The binder covered the side of a bacterial periplasmic copper-binding protein, annotated as containing a NosD beta helix domain. This surface consisted of neighbouring strands and their adjoining loops, with arginines, asparagines and aspartates set among a few hydrophobic side chains. The binder was an antibody Fv, made of the variable domains of a heavy chain (HC) and a light chain (LC). Everything said here about structures and binding was derived from computational prediction, not from measurement.

Target sequence: MNLLRNSVDNQADGIHLDDVTCPGGSASCVVNGNASHHNFSLPIPCHGITLNGTTGYTLTRNVTFNNGENGFENAGIYLVNGATGNTITNNDSSNNLGFGIAASGIGTSGNNIVNNVALFNTSIPGVYADLGEVSGAGPNTWNDNNTCQTETGTVPPGVCNPGEG

Starting Fv: VH: QVQLQQWGAGLLKPSETLSLTCAVYGVSISYSFWYWIRQPPGKGLEWIGEILGSGNTDYNPSLKSRVTISVDTSKNQFSLKLSSVTAADTAVYYCAREVKVKSKPYGASYLIWGQGTMVTVSS VL: DIQMTQSPSSLSASVGDRVTITCRASQSIYNVLNWYQQKPGKAPKLLIYAASSLKSGVPSRFSGSGSGTDFTLTISSLQPEDFATYYCQQSLFRPWTFGQGTKLEIK

A model of the two together, with the target as the first chain:
């Protein structure tokens, strides 16, 4: 199932994929060119795009920004609850009040997070970052050309390429 | 320096299939998004569609039933086919490369354009 | 789809004049707007990206400003080679959309 060119804002949770598995491989399961922004839900975290137990999806050219409220574990793009085999590439996740792109929880592993831009995220420096792998997530692949300033948790040091000014 | 060079037949009869190719120099086609855009004589710019270097496509809904964009990674080329042409398809056709501005948020990007190919559909 | 409306559709000006072209988006695109120059028979050429960032090699007489929905391209002292049609283009929301163009003629 493909999600193309959707614009989502002012929702309690942005774009949400729950317990879906791509039946034919990633070519037919693409979340491409969506904008998800200014989503928030007090008193709980809010995300731009959530992959909750999702398998075999490709997220590309999505723009996730200004999601969440201060102090919560918000993310522009959030992989959780055993999301696996997903490819997160060529997305821009910026100015979120939390993580830019995060993988969280035991079993959230085997995902590829490469060639993304994640800038100016974090409402609490040192707690949240542009890229995060937290709460027992991993291993995931973060080794390619991501443009970001900060990483936290088990994201390998040096993954962030600060980009051209 | 990245360069785009395009070619294809410039004169078609109604009902024929328009076929254009764009060769990419200076960067691998696999790492960017690629566009076809057209401009009828004296008119503005209309996007036709795009292709990710891995093959995923997205088309202008008004043209979707007649458009195919494809990539040949071994030749570092991508192509446009537009079936069942009419005089309304007469335009200059451009290929283009999306360039991300990685230091800016919100997915800031711009286009670098090929030289253009004039396609005339006779009446 | 985001509608991009340019104003004016055409104008005439003399060498040395200050020229202003505007572009309005149908909803906020923040600063994610490009300006292109197109001369007759040529492909469009990028002048400005991200509303106000000048592309390398573009003369400093070109400048861009604005954010949200209202944007301006300014040529501070018009030169003969600036005869062209100018297009704005938003690149935040897919599909990307172009303004209808502004044709600048030199008196």

Residues were numbered sequentially along each chain, without an antibody numbering scheme. Each variant was built on, and compared with, the highest-ranking design up to that point, called the reference. The starting Fv was the first reference.

## Variant 1: HC Gly107→Leu

HC Gly107→Leu added a branched side chain in CDR-H3, where the glycine backbone had formed a hydrogen bond with target Asp92. The variant ranked far worse and was discarded. No reliable complex was predicted, so its contacts could not be read. In this background, the loop may have been unable to accommodate a side chain while keeping its backbone close to Asp92.

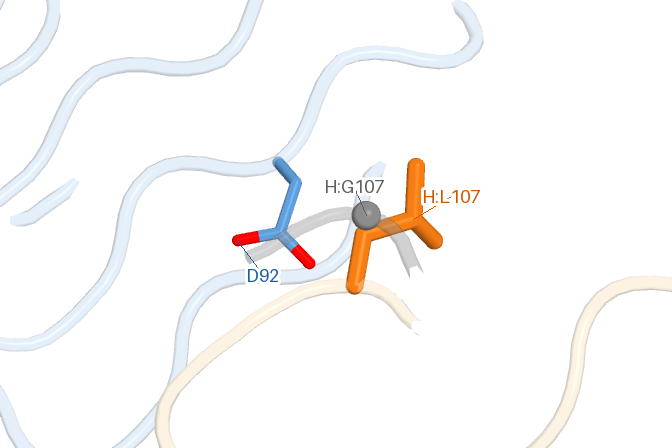
HC Gly107→Leu overlaid on the reference pose near target Asp92, with the old residue in gray, the new one in orange and the target in blue. Only one of the repeated predictions is pictured each time, with dashes for its possible hydrogen bonds; the text follows the consensus of the predictions, so the two can differ.

## Variant 2: HC Phe33→Leu

In CDR-H1, HC Phe33→Leu replaced an aromatic ring that had rested against target Arg61 and Asn90. The mutation was predicted to be helpful, and the variant became the reference.

The leucine touched only Arg61, and the contacts around that arginine were rearranged. It lost its hydrogen bond to HC Tyr35 and its salt bridge to HC Glu98, but lay against HC Glu50 and was no longer close to the positive charge of LC Arg94. HC Tyr31 also gained a hydrogen bond to target Asp144 and contact with Asn145. The smaller side chain probably let the Fv settle differently, easing repulsion and engaging more of the surface.

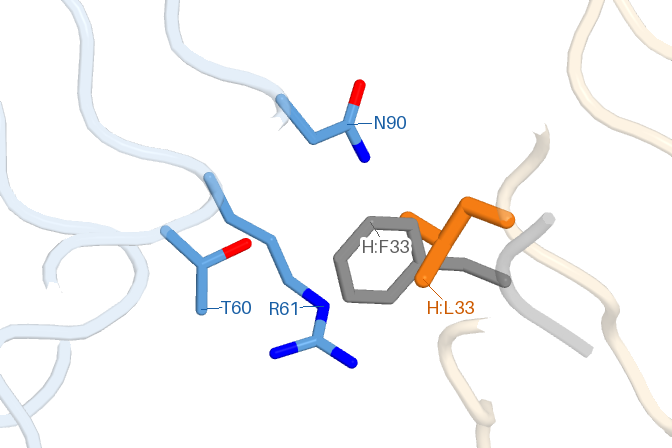
HC Phe33→Leu with target Thr60, Arg61 and Asn90.

## Variant 3: HC loops unchanged, LC Tyr30→Glu

LC Tyr30→Glu introduced an acid into CDR-L1, in place of a tyrosine lying against target His38 and Phe65. This variant ranked higher and was carried forward. The glutamate still touched Phe65, but it left His38 and formed no salt bridge. The aromatic ring was evidently dispensable, although the contacts did not explain the gain.

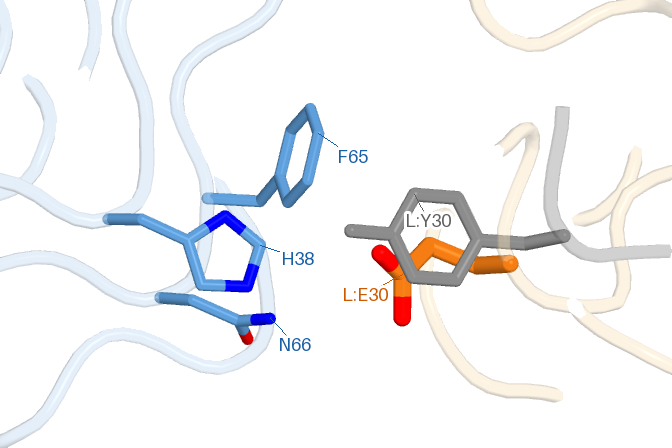
LC Tyr30→Glu with target His38, Phe65 and Asn66.

## Variant 4: HC Gly107→Leu

HC Gly107→Leu was next made in a reference carrying HC Leu33 and LC Glu30, where the glycine only grazed target Asp92. The resulting Fv was predicted to bind more tightly and became the reference.

The leucine lay against target Phe65 and Asp92. Its neighbour, HC Tyr106, gained a hydrogen bond to target Asn95 and contact with Phe120, which HC Pro105 gave up. The contrast with variant 1 suggested that the intervening mutations had repositioned the loop. With the backbone bond to Asp92 already gone, there may have been little to lose and a hydrophobic contact with Phe65 to gain.

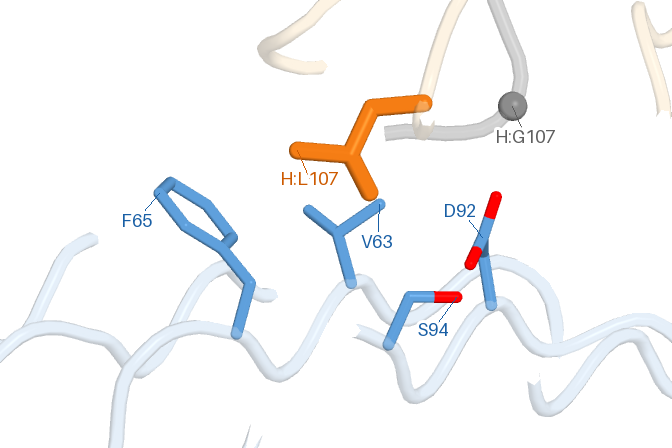
HC Gly107→Leu, with the earlier binder overlaid on the new pose, near target Val63, Phe65, Asp92 and Ser94.

## Variant 5: LC Leu92→Tyr

In CDR-L3, LC Leu92→Tyr enlarged a side chain that had been in contact with target Phe65. The mutation was predicted to be very harmful and was not kept. The complex could not be modelled with confidence. Although aromatic rings often pair well, Phe65 was already flanked by LC Glu30 and HC Leu107, and there may have been no room for a tyrosine.

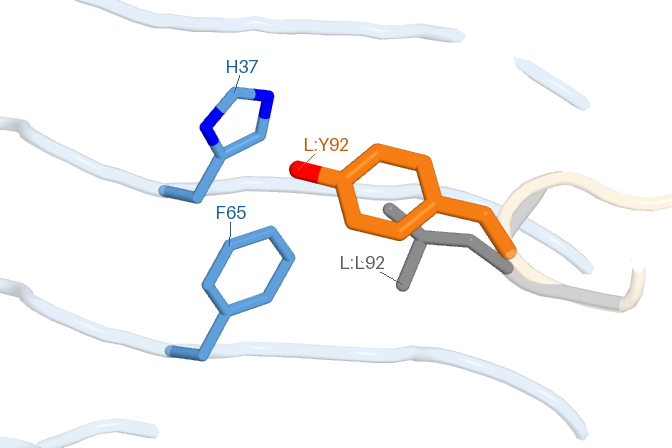
LC Leu92→Tyr overlaid on the reference pose near target His37 and Phe65.

## Variant 6: LC Phe93→Leu

LC Phe93→Leu removed the CDR-L3 ring that had covered target Ala35. The variant ranked far lower, leaving the reference unchanged. No dependable binding geometry emerged. An alanine protrudes very little from a strand, so a long, flat partner may have been needed to reach and cover it. The same exchange had helped at HC position 33, beside a much larger target side chain.

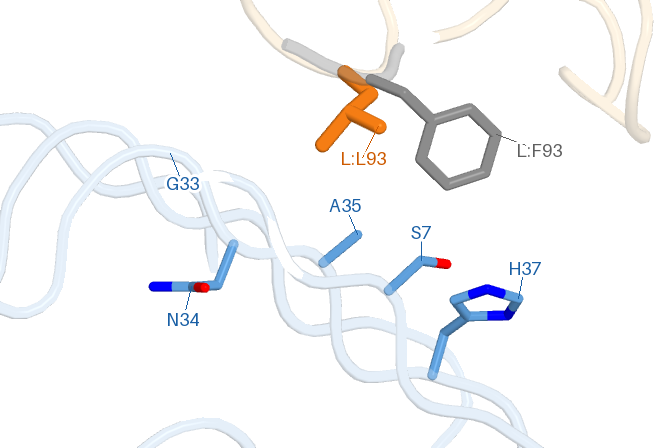
LC Phe93→Leu overlaid on the reference pose near target Ser7, Gly33, Ala35 and His37.

## Variant 7: LC Leu92→Arg

LC Leu92→Arg placed a long, positively charged side chain where leucine had met target Phe65. It ranked far worse than the reference and was dropped. The placement of the Fv was too uncertain to assign contacts. Target Asp92 lay nearby as a possible partner, but burying a charge beside Phe65 was probably costly. Together with variant 5, this suggested a site suited to a compact, nonpolar residue.

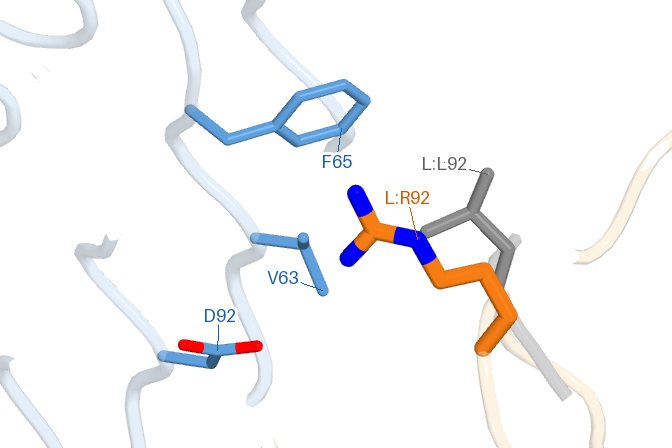
LC Leu92→Arg with target Val63, Phe65 and Asp92.

## Variant 8: HC Lys100→Leu

HC Lys100→Leu removed a positive charge from CDR-H3, at a residue making only marginal contact with target Asn90, Asp92 and Val117. The change was predicted to be strongly harmful and was rejected. It yielded no trustworthy model of the complex, and the slight contacts of the lysine did not account for so large an effect. The lysine may have offset the charge of Asp92 or supported the shape of the loop.

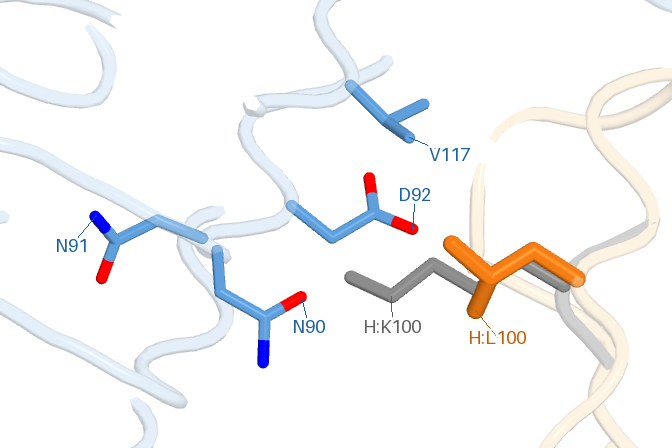
HC Lys100→Leu overlaid on the reference pose near target Asn90, Asp92 and Val117.

## Variant 9: HC Asp58→Glu

In CDR-H2, HC Asp58→Glu lengthened an acid that had formed a salt bridge with target Arg5 and a hydrogen bond with Asn32. The variant was predicted to bind more weakly, so the aspartate stayed. Both interactions survived, and LC Pro95 gained contact with Arg5, so no lost contact explained the decline. The longer, more flexible side chain may have made the same bonds with less favorable geometry.

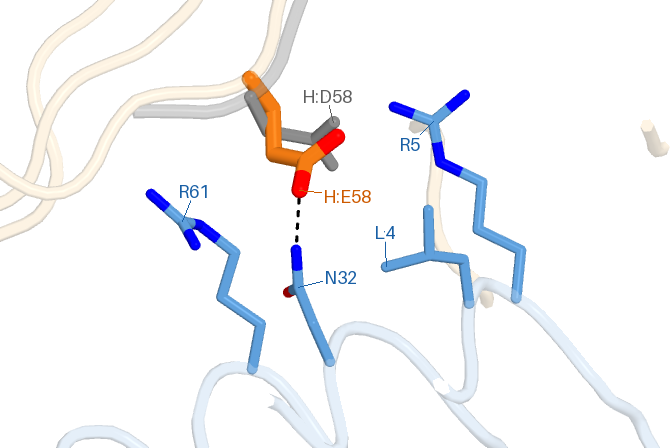
HC Asp58→Glu with target Arg5, Asn32 and Arg61.

## Variant 10: HC Glu50→Asp

HC Glu50→Asp shortened another CDR-H2 acid, which had both lain against target Arg61 and formed a salt bridge with it. This variant ranked better and took over as the reference. The aspartate kept the salt bridge without the additional close contact, while HC Lys102 lost a hydrogen bond to target Thr147. Since no contact was gained, the reason was uncertain. A shorter acid may have held Arg61 with less crowding.

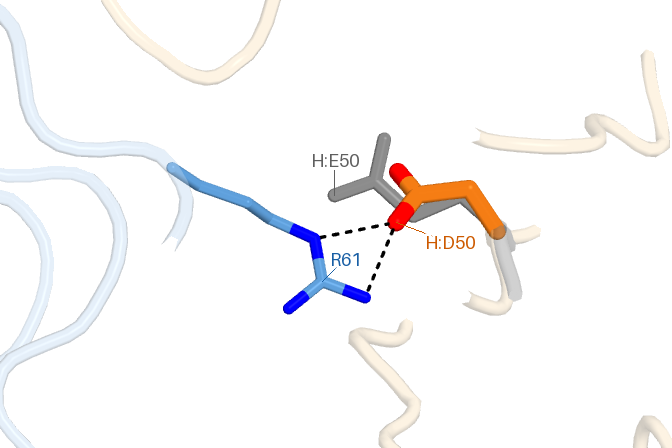
HC Glu50→Asp with target Arg61.

## Variant 11: HC Leu52→Met

HC Leu52→Met exchanged a branched CDR-H2 side chain, in contact with target Asn90, for an unbranched one. The mutation was predicted to be essentially neutral, and the leucine was retained. Methionine reached target Thr60 as well as Asn90, and HC Trp47 came into contact with target Arg5. These additions brought no evident benefit, suggesting that either hydrophobic side chain was adequate here.

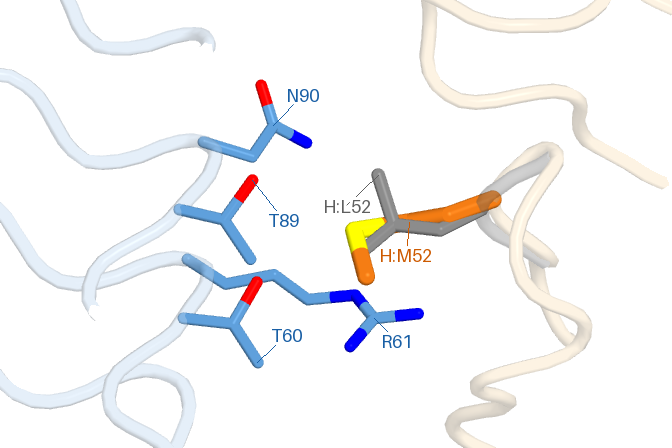
HC Leu52→Met with target Thr60, Arg61, Thr89 and Asn90.

## Variant 12: HC Asp58→Thr

HC Asp58→Thr substituted a neutral, polar residue for the aspartate, which in this reference bonded to target Arg5 and Asn32 and also touched Arg61. The variant ranked lower and was set aside.

Threonine formed hydrogen bonds with Asn32 and Arg61 but could not replace the salt bridge to Arg5. Farther away, HC Tyr31 lost its hold on target Asp144, and its backbone bond to Asn115 passed to HC Ser30. New contacts from HC Leu52 to target Thr60 and from HC Lys102 to target Glu164 apparently did not compensate. Loss of the charge pair was the likeliest cause.

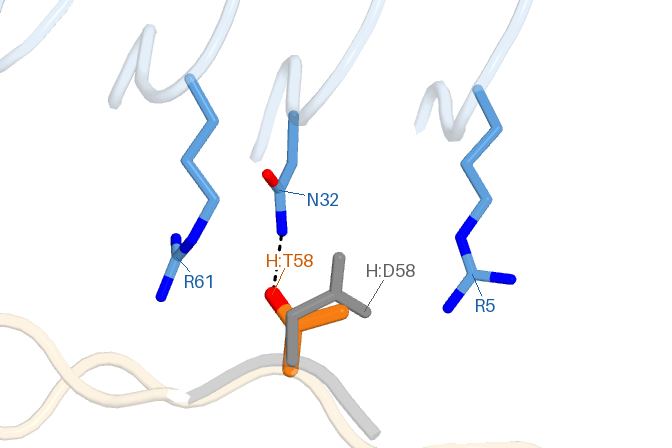
HC Asp58→Thr with target Arg5, Asn32 and Arg61.

## Variant 13: HC Arg97→His

HC Arg97→His altered the base of CDR-H3, where the arginine had no persistent contact with the target. Weaker binding was predicted, and the reference was kept. The histidine also made no lasting contact, but HC Tyr31 parted from target Asp144 and HC Leu33 from Asn90, which it had touched in the reference. HC Leu52 gained contact with target Thr60. The effect was probably indirect, as an arginine at this position often helps to organize the heavy-chain loops.

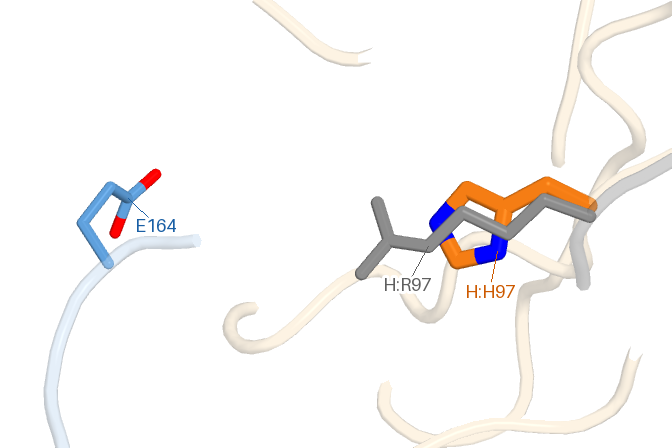
HC Arg97→His with target Glu164.

## Variant 14: HC Asp58→Ile

HC Asp58→Ile put a hydrophobic side chain in place of the acid that engaged target Arg5, Asn32 and Arg61. The variant ranked far lower and was not pursued.

Isoleucine kept only the contact with Arg61. HC Tyr31 again lost target Asp144, and HC Tyr106 lost a hydrogen bond to target Asn66, while HC Leu52 and LC Pro95 gained contact with target Thr60 and Arg5, respectively. The series suggested that this site needed charge, hydrogen bonding and short reach together. Glutamate and threonine each lacked one of these, whereas isoleucine could form neither polar interaction.

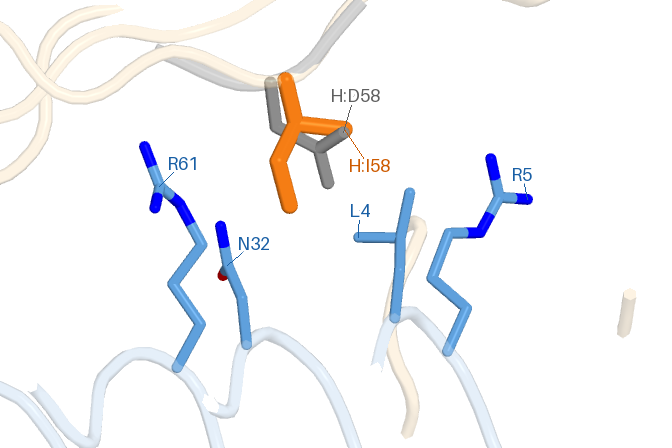
HC Asp58→Ile with target Arg5, Asn32 and Arg61.

## Variant 15: HC Asp50→Trp

HC Asp50→Trp introduced a large aromatic ring in place of the salt-bridge partner of target Arg61. The mutation was predicted to be severely harmful and was discarded. No well-defined complex was obtained. Tryptophan can stack against arginine, but here it removed a countercharge and probably overfilled a site where aspartate had already outranked glutamate.

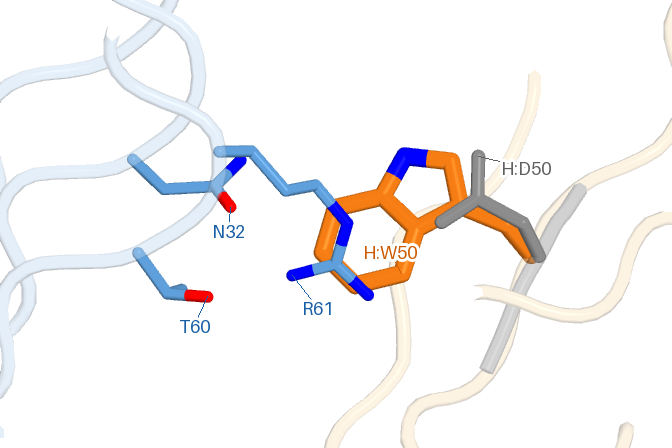
HC Asp50→Trp overlaid on the reference pose near target Asn32, Thr60 and Arg61.

## The final design and the preferences of the target

Variant 10 was the best design overall, carrying HC Phe33→Leu/Glu50→Asp/Gly107→Leu and LC Tyr30→Glu. It ranked far higher than the starting Fv, and its interface was predicted with confidence.

Final Fv: VH: QVQLQQWGAGLLKPSETLSLTCAVYGVSISYSLWYWIRQPPGKGLEWIGDILGSGNTDYNPSLKSRVTISVDTSKNQFSLKLSSVTAADTAVYYCAREVKVKSKPYLASYLIWGQGTMVTVSS VL: DIQMTQSPSSLSASVGDRVTITCRASQSIENVLNWYQQKPGKAPKLLIYAASSLKSGVPSRFSGSGSGTDFTLTISSLQPEDFATYYCQQSLFRPWTFGQGTKLEIK

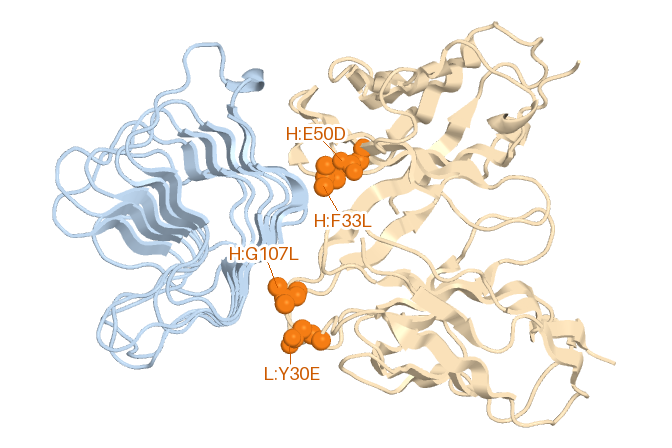
The final complex, with the target in pale blue, the binder in pale orange and the side chains that differed from the start as orange spheres.

The predictions favored short acids opposite the target's arginines, with HC Asp50 pairing with Arg61 and HC Asp58 with Arg5 and Asn32. Glutamate ranked lower at both positions. Arg61 was further held by hydrogen bonds from HC Asn56 and by HC Leu33, which was preferred to phenylalanine. Leucine and methionine served about equally at HC position 52, against target Asn90.

Around target Phe65, the models favored leucines at LC position 92 and HC position 107, the latter only after the changes at HC position 33 and LC position 30, where glutamate outranked tyrosine. Target Ala35 was better covered by the ring of LC Phe93 than by leucine. Two tyrosines, neither mutated directly, extended the interface: HC Tyr31 at target Asn115, Asp144 and Asn145, and HC Tyr106 at target Asn66, Asn95 and Phe120.

The predictions argued against replacing either aspartate with a neutral or bulky residue, and against a large or charged side chain at LC position 92. They also favored keeping HC Arg97 and Lys100, although these residues made little or no direct contact with the target.